# Fitting a nanobody to a bacterial chalcone-flavanone isomerase

This site on a chalcone-flavanone isomerase from Planctomycetota poses a mixed chemical problem. Exposed hydrophobic side chains lie among hydroxyl groups and charges of both signs, so a binder has to cover greasy surface without stranding polar groups.

Target sequence: MLRRVLLCFFMFASIASTVHAEMGSQLKIGEQVLQLNGAGVRTKTFVQIYESGLYLQTPTQNAKAVLDGDELMAIRVRITSGFVNRASLVASLQEGLAQSTNGKPETLARETEQLQQALRDEVKKNDVFDFVYVPNKGLHVLKNGKVQGMIPGLAFKQALFGVWLSDSPVDKELRQAMLAGKHSSY

Starting nanobody: QVQLVESGGGPVEAGGSLRLSCAASGRISSSITLAWFRQAPGKEREFLSVLDWLYNAVSIADSVKGRFTMSRDPAKITVYLQMNGLKPEDTAVYYCAAIRRDTSSTKVRESDFEDWGQGTQVTVSS

The two are predicted to dock like this:
């Protein structure tokens, strides 16, 4: 027990505060400007994997409003670790989709295939992915600002954003940070 | 419901080496986290190392860094603990443990591990 209490020295407390420096406060989509709602770091087993941020027209802390909203919004992911490659990124998203679809990812199998095709290229540290939902069109996948594919349907956007924002998120602390409801670090 | 079976323990002379194996089976997720612990007689269980399967990322406890390394066999869900420069104080039962789907952000604690093997004895003679 006492050795576990000493682990409250979380060696990464000060490190966690610096990871928000790379996430911009705004994201421009055409003539529309989205505001950073919140951002954080995905960490697994002491490994900082990527940072991600939620961009909205109007700030909110309400996950359901974001997931169900048929309006312009985006999630940005910046790879921060050399441990991440295409295979691990795809596998992590497939795992997240299994959770966000309540164990029924086959209901979106075609859309998941389209996502994999949009993520076909090599993935490396500092790559930036934008998952941009455009109402009435669907989810656009951008890599370093270049469109890689588009997946139609609000249902897939709900599932994909649910990887970060559902009640079974990939990372509970990251979810809280992305739903902060205002720019938290700039 | 992950079954963990350790093997490779036994007697070894001081300064020698052993490689422990832990085979995982059952309902395995690619998000599994696997770790090695040990418990010497009369002592509390001690964390040694942890491996994140998805990213193949490893952390080693400072007390054994430089002597112990952890690795995996990517063809099956099996992890290894390579132990070099063994000392009599390394005598312990060595346990493999798992977190089925790790969602913790910054710290992995012993209480987070859901499944445990029965352990394998390592005895280091002087």
């Amino acid at each position: 027990m006492l050795r576990r209490v000493l682990l409250c020295f979380f060696m990464f407390a000060s490190i966690a505060s610096t990871v928000h420096a790379e996430m911009g406060s705004q994201l421009k989509i055409g003539e529309q400007v989205l505001q950073l709602n919140g951002a954080g770091v995905r960490t697994k087993t002491f490994v900082q994997i990527y940072e991600s941020g939620l961009y909205l027209q109007t700030p909110t802390q309400n996950a359901k409003a974001v997931l169900d909203g048929d309006e312009l919004m985006a999630i940005r992911v910046r790879i921060t670790s050399g441990f991440v490659n295409r295979a691990s990124l795809v596998a992590s998203l497939q795992e997240g989709l299994a959770q966000s679809t309540n164990g029924k990812p086959e209901t979106l199998a075609r859309e998941t295939e389209q996502l994999q095709q949009a993520l076909r290229d090599e993935v490396k540290k500092n790559d930036v992915f934008d998952f941009v939902y455009v109402p009435n069109k669907g989810l656009h996948v951008l890599k370093n600002g270049k469109v890689q594919g588009m997946i139609p349907g609000l249902a897939f956007k709900q599932a994909l954003f649910g990887v970060w924002l559902s009640d079974s998120p990939v990372d509970k602390e990251l979810r809280q940070a992305m739903l902060a409801g205002k720019h938290s670090s700039y | 419901q992950v079954q963990l079976v350790e093997s490779g323990g036994g007697p070894v002379e001081a300064g020698g080496s052993l490689r422990l194996s832990c085979a995982a089976s059952g309902r395995i997720s690619s998000s599994i986290t696997l770790a090695w612990f040990r418990q010497a007689p009369g002592k509390e269980r001690e964390f040694l190392s942890v491996l994140d399967w998805l990213y193949n990322a490893v952390s080693i406890a400072d007390s054994v860094k430089g002597r112990f390394t952890m690795s995996r066999d990517p063809a099956k869900i099996t992890v290894y603990l390579q132990m070099n420069g063994l000392k009599p104080e390394d005598t312990a039962v060595y346990y493999c443990a798992a977190i089925r789907r790790d969602t913790s952000s910054t710290k992995v604690r012993e209480s987070d591990f859901e499944d445990w093997g029965q352990g394998t004895q390592v005895t280091v003679s002087s």

Residues are numbered sequentially along each chain, not by an antibody scheme. All structures and binding effects below were computed rather than measured.

In the starting model, the nanobody's CDR loops met a target segment running from Arg42 to Ile49, along with Phe83 and a helix bearing Ser88 and Glu95. Each variant was built on the current lead and compared with it.

## Tyr55Gln

Tyr55Gln, in CDR2, was predicted to weaken binding greatly. The tyrosine had rested against target Lys44, Ile49, Phe83, Val84 and Ser88, whereas the glutamine variant could not be placed reliably. A polar amide probably suited this largely hydrophobic patch poorly. The starting design remained the lead.

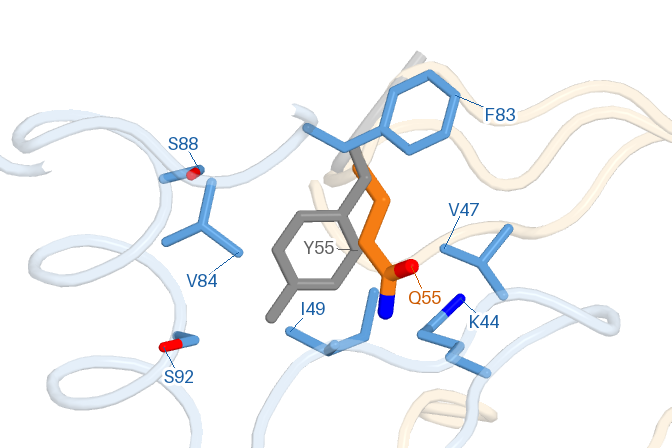
Tyr55Gln laid onto the earlier pose near target Lys44, Ile49 and Phe83, with the old side chain gray, the new one orange and target residues blue. In every panel, a dashed line is a polar contact in that particular model; some don't hold up in repeat predictions, and the text doesn't count them.

## Thr106Ser

Thr106Ser, in CDR3, left predicted binding essentially unchanged and was not kept. Threonine only grazed target Thr43, Phe46 and Glu173, and serine grazed just Glu173, so the missing methyl group apparently mattered little.

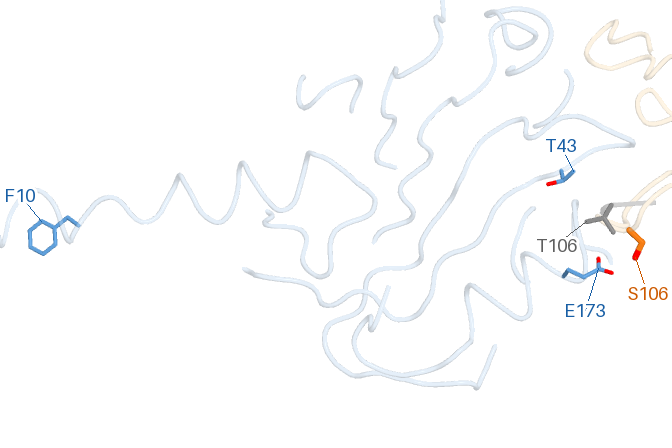
Thr106Ser with target Phe10, Thr43 and Glu173.

## Ser31Phe

The CDR1 edit Ser31Phe was computed to be neutral and was set aside. A backbone hydrogen bond to target Lys44 gave way to ring contact with target Glu95. Binder Asp102 gained a salt bridge to target Arg42, while binder Arg101 lost its own to Glu95. These changes may have cancelled out.

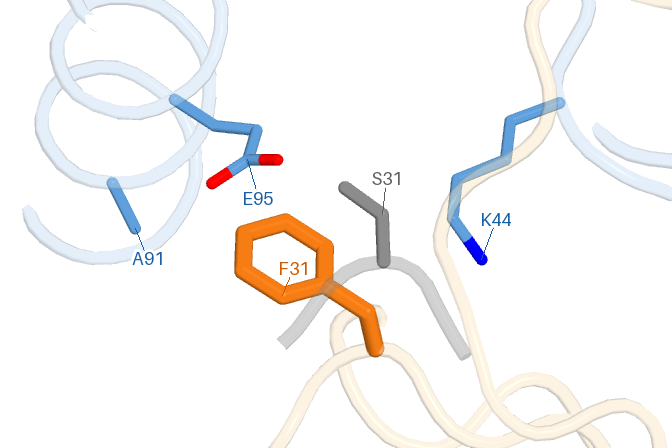
Ser31Phe with target Lys44, Ala91 and Glu95.

## Ala57Met, Arg101Val, Asp102Asn and Glu110Trp

With Ala57Met in CDR2 and Arg101Val, Asp102Asn and Glu110Trp in CDR3, the variant was expected to be a weaker binder and was dropped. Ala57 had touched target Phe83, Arg101 had paired with target Glu95, and Asp102 had hydrogen-bonded to target Thr45. Glu110 had no steady partner. No dependable pose emerged, and no single edit could be blamed.

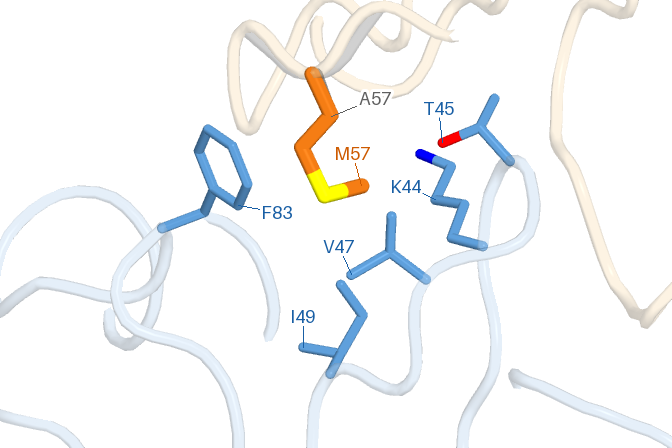
Ala57Met with target Val47, Ile49 and Phe83.

## Ser59Gln, Ser105Asp, Thr106Ser and Asp112Leu

Combining Ser59Gln in CDR2 with Ser105Asp, Thr106Ser and Asp112Leu in CDR3 was predicted to strengthen binding, and this became the current lead.

The pose shifted, and contacts gathered around target Phe46. Gln59 kept serine's contact with that residue and added a hydrogen bond to its backbone. Position 105, previously marginal, now lay against Phe46 and made a backbone-to-backbone hydrogen bond with it. Leu112 reached it too, where aspartate had made no steady contact, while Ser106 stayed peripheral.

Elsewhere, binder Thr103 bonded to the backbone of target Thr45 and binder Asp102 paired with target Arg42, although the Arg101 salt bridge disappeared. Better coverage of Phe46 plausibly helped, but the credit belonged to the set.

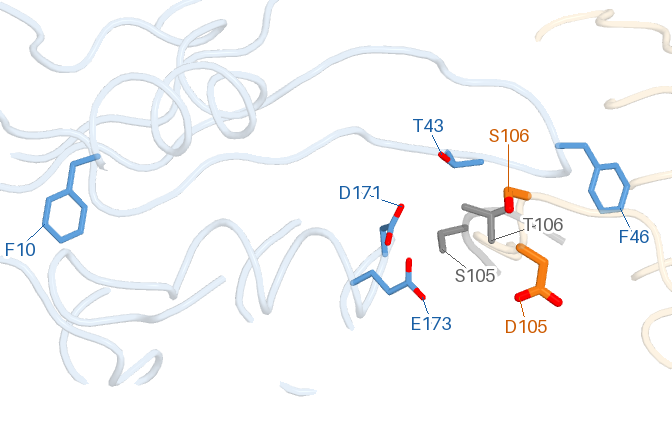
Ser105Asp and Thr106Ser with target Thr43, Phe46, Asp171 and Glu173.

## Lys107Thr

Lys107Thr, in CDR3, made no appreciable difference to predicted binding and was not retained. Both side chains merely brushed target Phe46, suggesting that the charge contributed little.

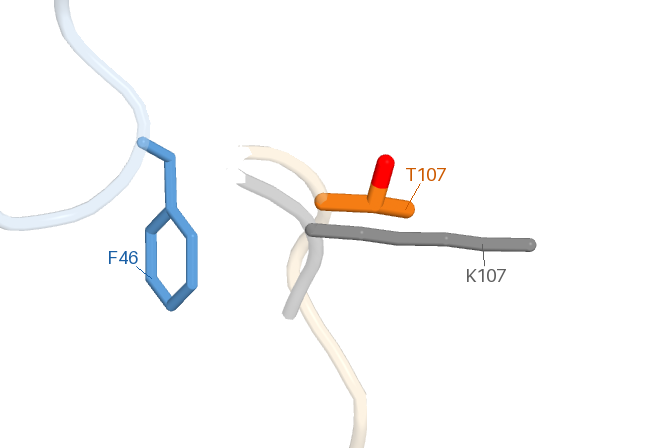
Lys107Thr with target Phe46.

## Asp52Ile

Asp52Ile, in CDR2, was computed to be highly unfavorable and was discarded. Aspartate had formed a salt bridge with target Lys44. Isoleucine instead lay against target Thr45, Phe46 and Val47, and binder Thr33 lost its hydrogen bond to Thr45. Binder Asp102 picked up a salt bridge to Lys44, but neither this nor the added hydrophobic contact seemed to replace the carboxylate at 52.

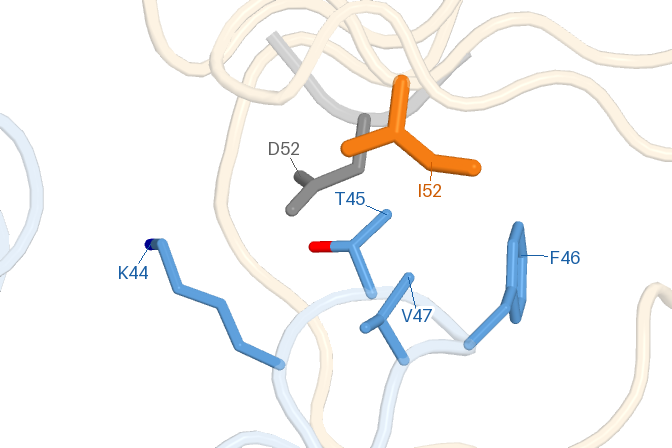
Asp52Ile with target Lys44, Thr45, Phe46 and Val47.

## Thr33Ile, Asp52Tyr, Tyr55Leu and Thr103Ser

A variant carrying Thr33Ile, Asp52Tyr, Tyr55Leu and Thr103Ser, spread across all three CDRs, was expected to be a much weaker binder. Its pose was too uncertain to interpret. The edits removed the groups with which Thr33 bonded to target Thr45 and Asp52 paired with target Lys44. Losing Asp52 was a plausible cause, though the other edits could not be judged separately. The lead stood.

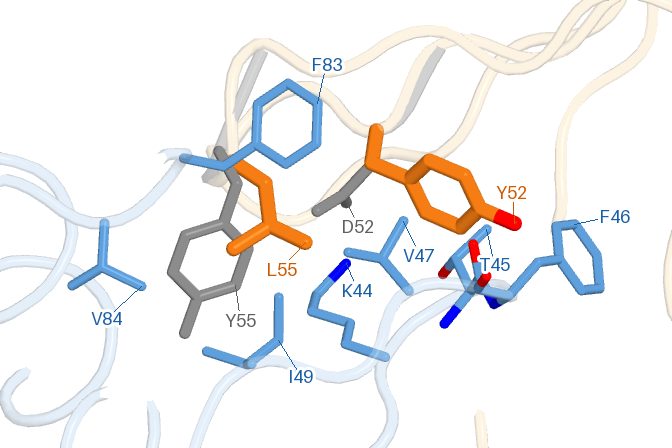
Tyr55Leu and Asp52Tyr laid onto the earlier pose, with target Lys44, Thr45, Ile49 and Phe83.

## Tyr55Ile

Tyr55Ile was predicted to strengthen binding and was carried forward. Isoleucine kept tyrosine's contacts with target Lys44 and Ser88 but gave up Ile49 and Val84. Meanwhile, binder Leu54 moved from target Ser92 to Glu95, and binder Asp102 gained a salt bridge to Lys44. Given the glutamine result, this position seemed to need nonpolar character more than an aromatic ring, and a compact side chain may have let its neighbors settle better.

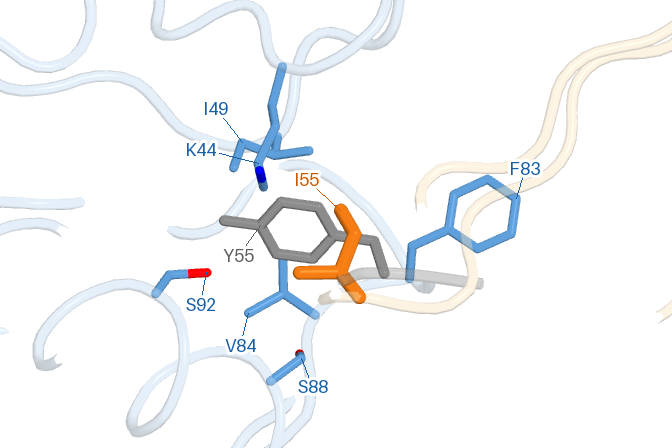
Tyr55Ile with target Lys44, Ile49, Val84 and Ser88.

## Ser31Ala, Thr33Ser, Gln59Asn and Ser106Asp

Together, Ser31Ala, Thr33Ser, Gln59Asn and Ser106Asp were computed to be neutral, so the lead was unchanged. Ser33 gained a hydrogen bond to target Thr45, and Asn59 gained one to the backbone of target Phe46. However, Ala31 lost serine's hydrogen bond to target Glu95, and Asp106 put a negative charge near target Glu173. Gains may have masked losses.

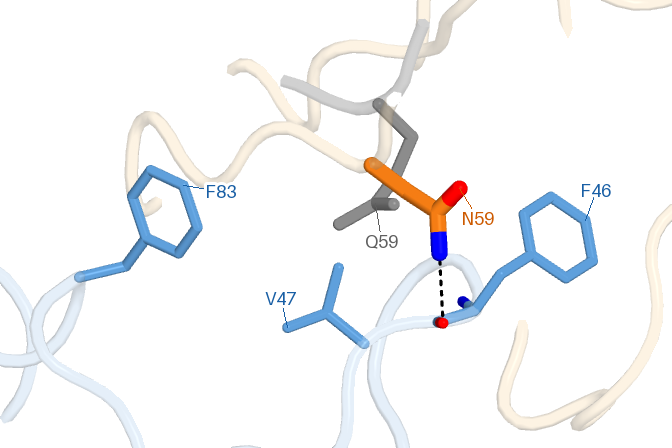
Gln59Asn with target Phe46, Val47 and Phe83.

## Thr33Ser

On its own, the CDR1 edit Thr33Ser was computed to be favorable, giving a new lead. Threonine in the preceding lead had touched target Thr45 without hydrogen-bonding to it. Serine made that bond, and binder Val50 also came against Thr45. Removing the methyl group probably gave the hydroxyl room to align.

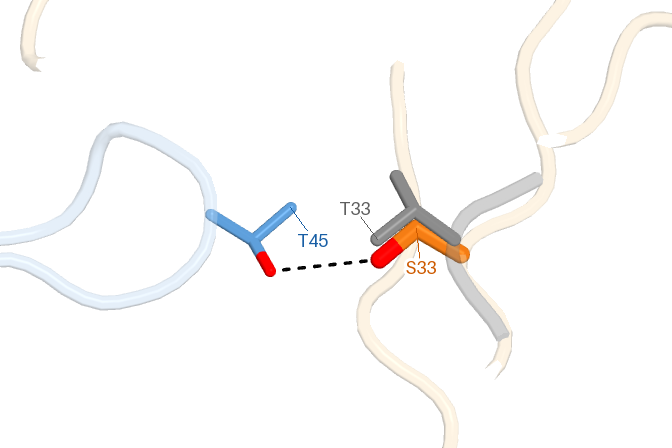
Thr33Ser with target Thr45.

## Asp52Ser

Asp52Ser was predicted to weaken binding sharply and was not adopted. Serine still touched target Thr45 but lost both the hydrogen bond to it and the salt bridge to target Lys44. Binder Val50, Leu54 and Ile55 also shed contacts. Since a small polar residue fared badly, as a hydrophobic one had, the carboxylate itself appeared important.

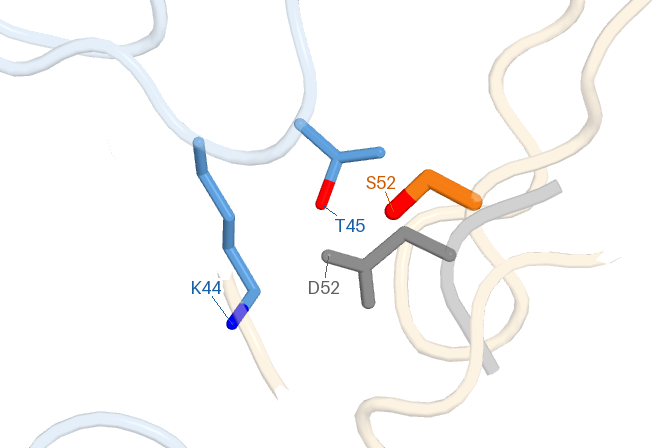
Asp52Ser with target Lys44 and Thr45.

## Gln59Ser

Gln59Ser, which restored the original residue, was expected to give a stronger binder and became the current lead. Glutamine had bonded to the backbone of target Phe46 and touched target Val47. Serine only skimmed this region, while binder Asp102 gained contact with target Glu95. These contacts did not explain the gain, but the result suggested that Gln59 had not been essential to the earlier combined improvement.

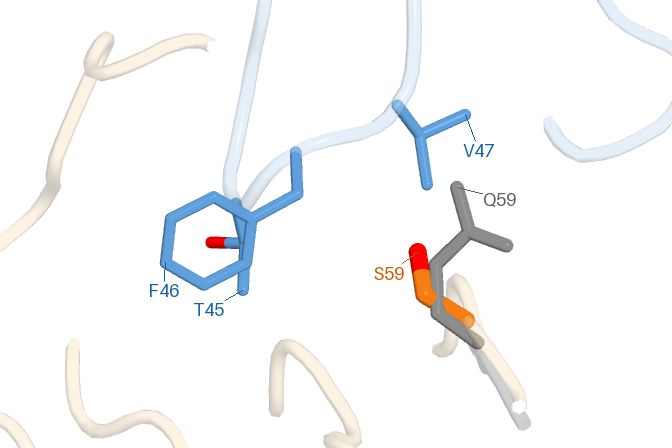
Gln59Ser with target Thr45, Phe46 and Val47.

## Ser33Lys

Ser33Lys was computed to be strongly unfavorable, and serine stayed. Lysine still touched target Thr45 but lost the hydrogen bond and brought a positive charge close to target Lys44. Repulsion and extra bulk probably both contributed.

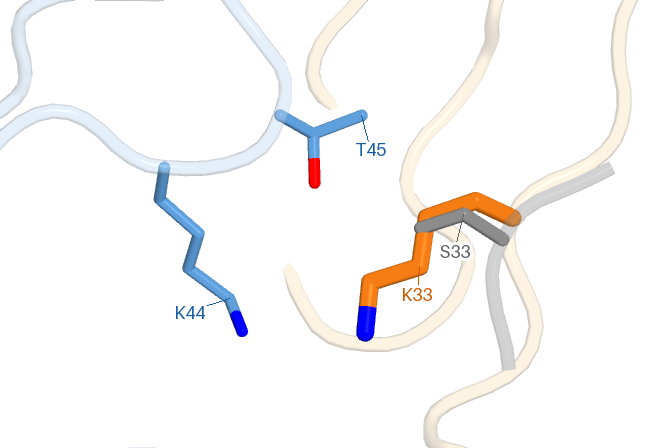
Ser33Lys with target Lys44 and Thr45.

## Leu54Phe

With Leu54Phe in CDR2, the nanobody was expected to be a far weaker binder, so leucine was kept. Leucine had spanned target Lys44, Ala91 and Glu95, whereas phenylalanine reached only Ala91. Binder Ser31 also lost its hydrogen bond to Glu95. The larger, rigid ring apparently fitted poorly against the helix.

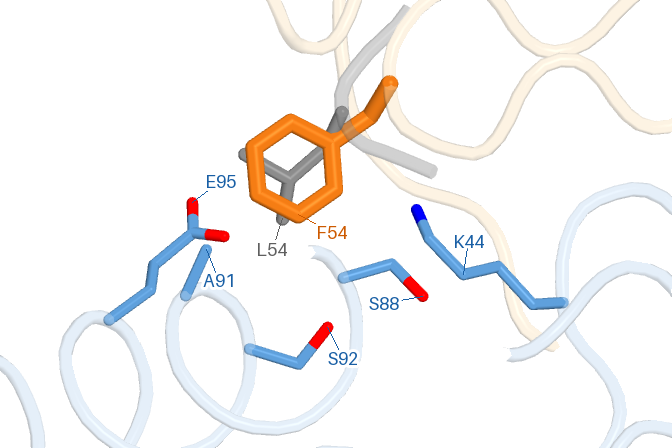
Leu54Phe with target Lys44, Ala91 and Glu95.

## What this target wants from a binder

The best design was the lead obtained with Gln59Ser. It differed from the start by Thr33Ser, Tyr55Ile, Ser105Asp, Thr106Ser and Asp112Leu, had a confidently modelled interface, and was predicted to bind far more strongly.

Final nanobody: QVQLVESGGGPVEAGGSLRLSCAASGRISSSISLAWFRQAPGKEREFLSVLDWLINAVSIADSVKGRFTMSRDPAKITVYLQMNGLKPEDTAVYYCAAIRRDTSDSKVRESLFEDWGQGTQVTVSS

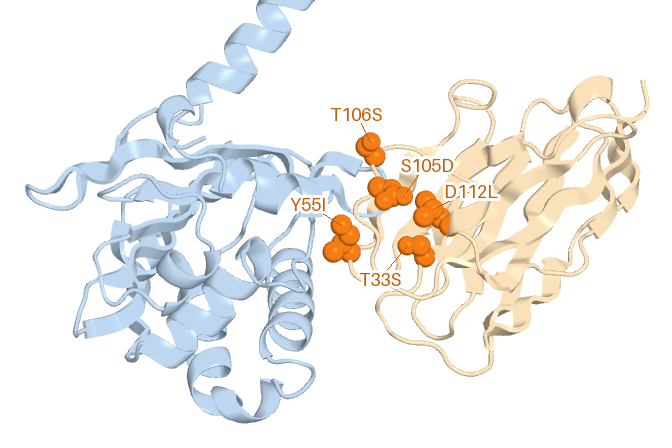
The final complex, with the target pale blue, the binder pale orange and side chains that differ from the start shown as orange spheres.

The predictions favored a polar core around target Lys44 and Thr45. Binder Asp52 engaged both, and a small hydroxyl side chain at 33 bonded to Thr45. In support, binder Asp102 bridged target Arg42 and Lys44, and binder Thr103 paired with the Thr45 backbone.

Around that core, the predictions favored aliphatic side chains: leucine at 54 against the target helix, and isoleucine at 55 beside target Lys44, Ile49 and Ser88. Binder Val50, Ile99, Val108 and Leu112 covered target Phe46, although none was tested alone. Serine was preferred to glutamine at 59, and the single edits at 31, 106 and 107 made little difference.

The predictions argued against removing the carboxylate at 52, placing a positive charge at 33, enlarging 54 to phenylalanine, or putting a polar amide at 55.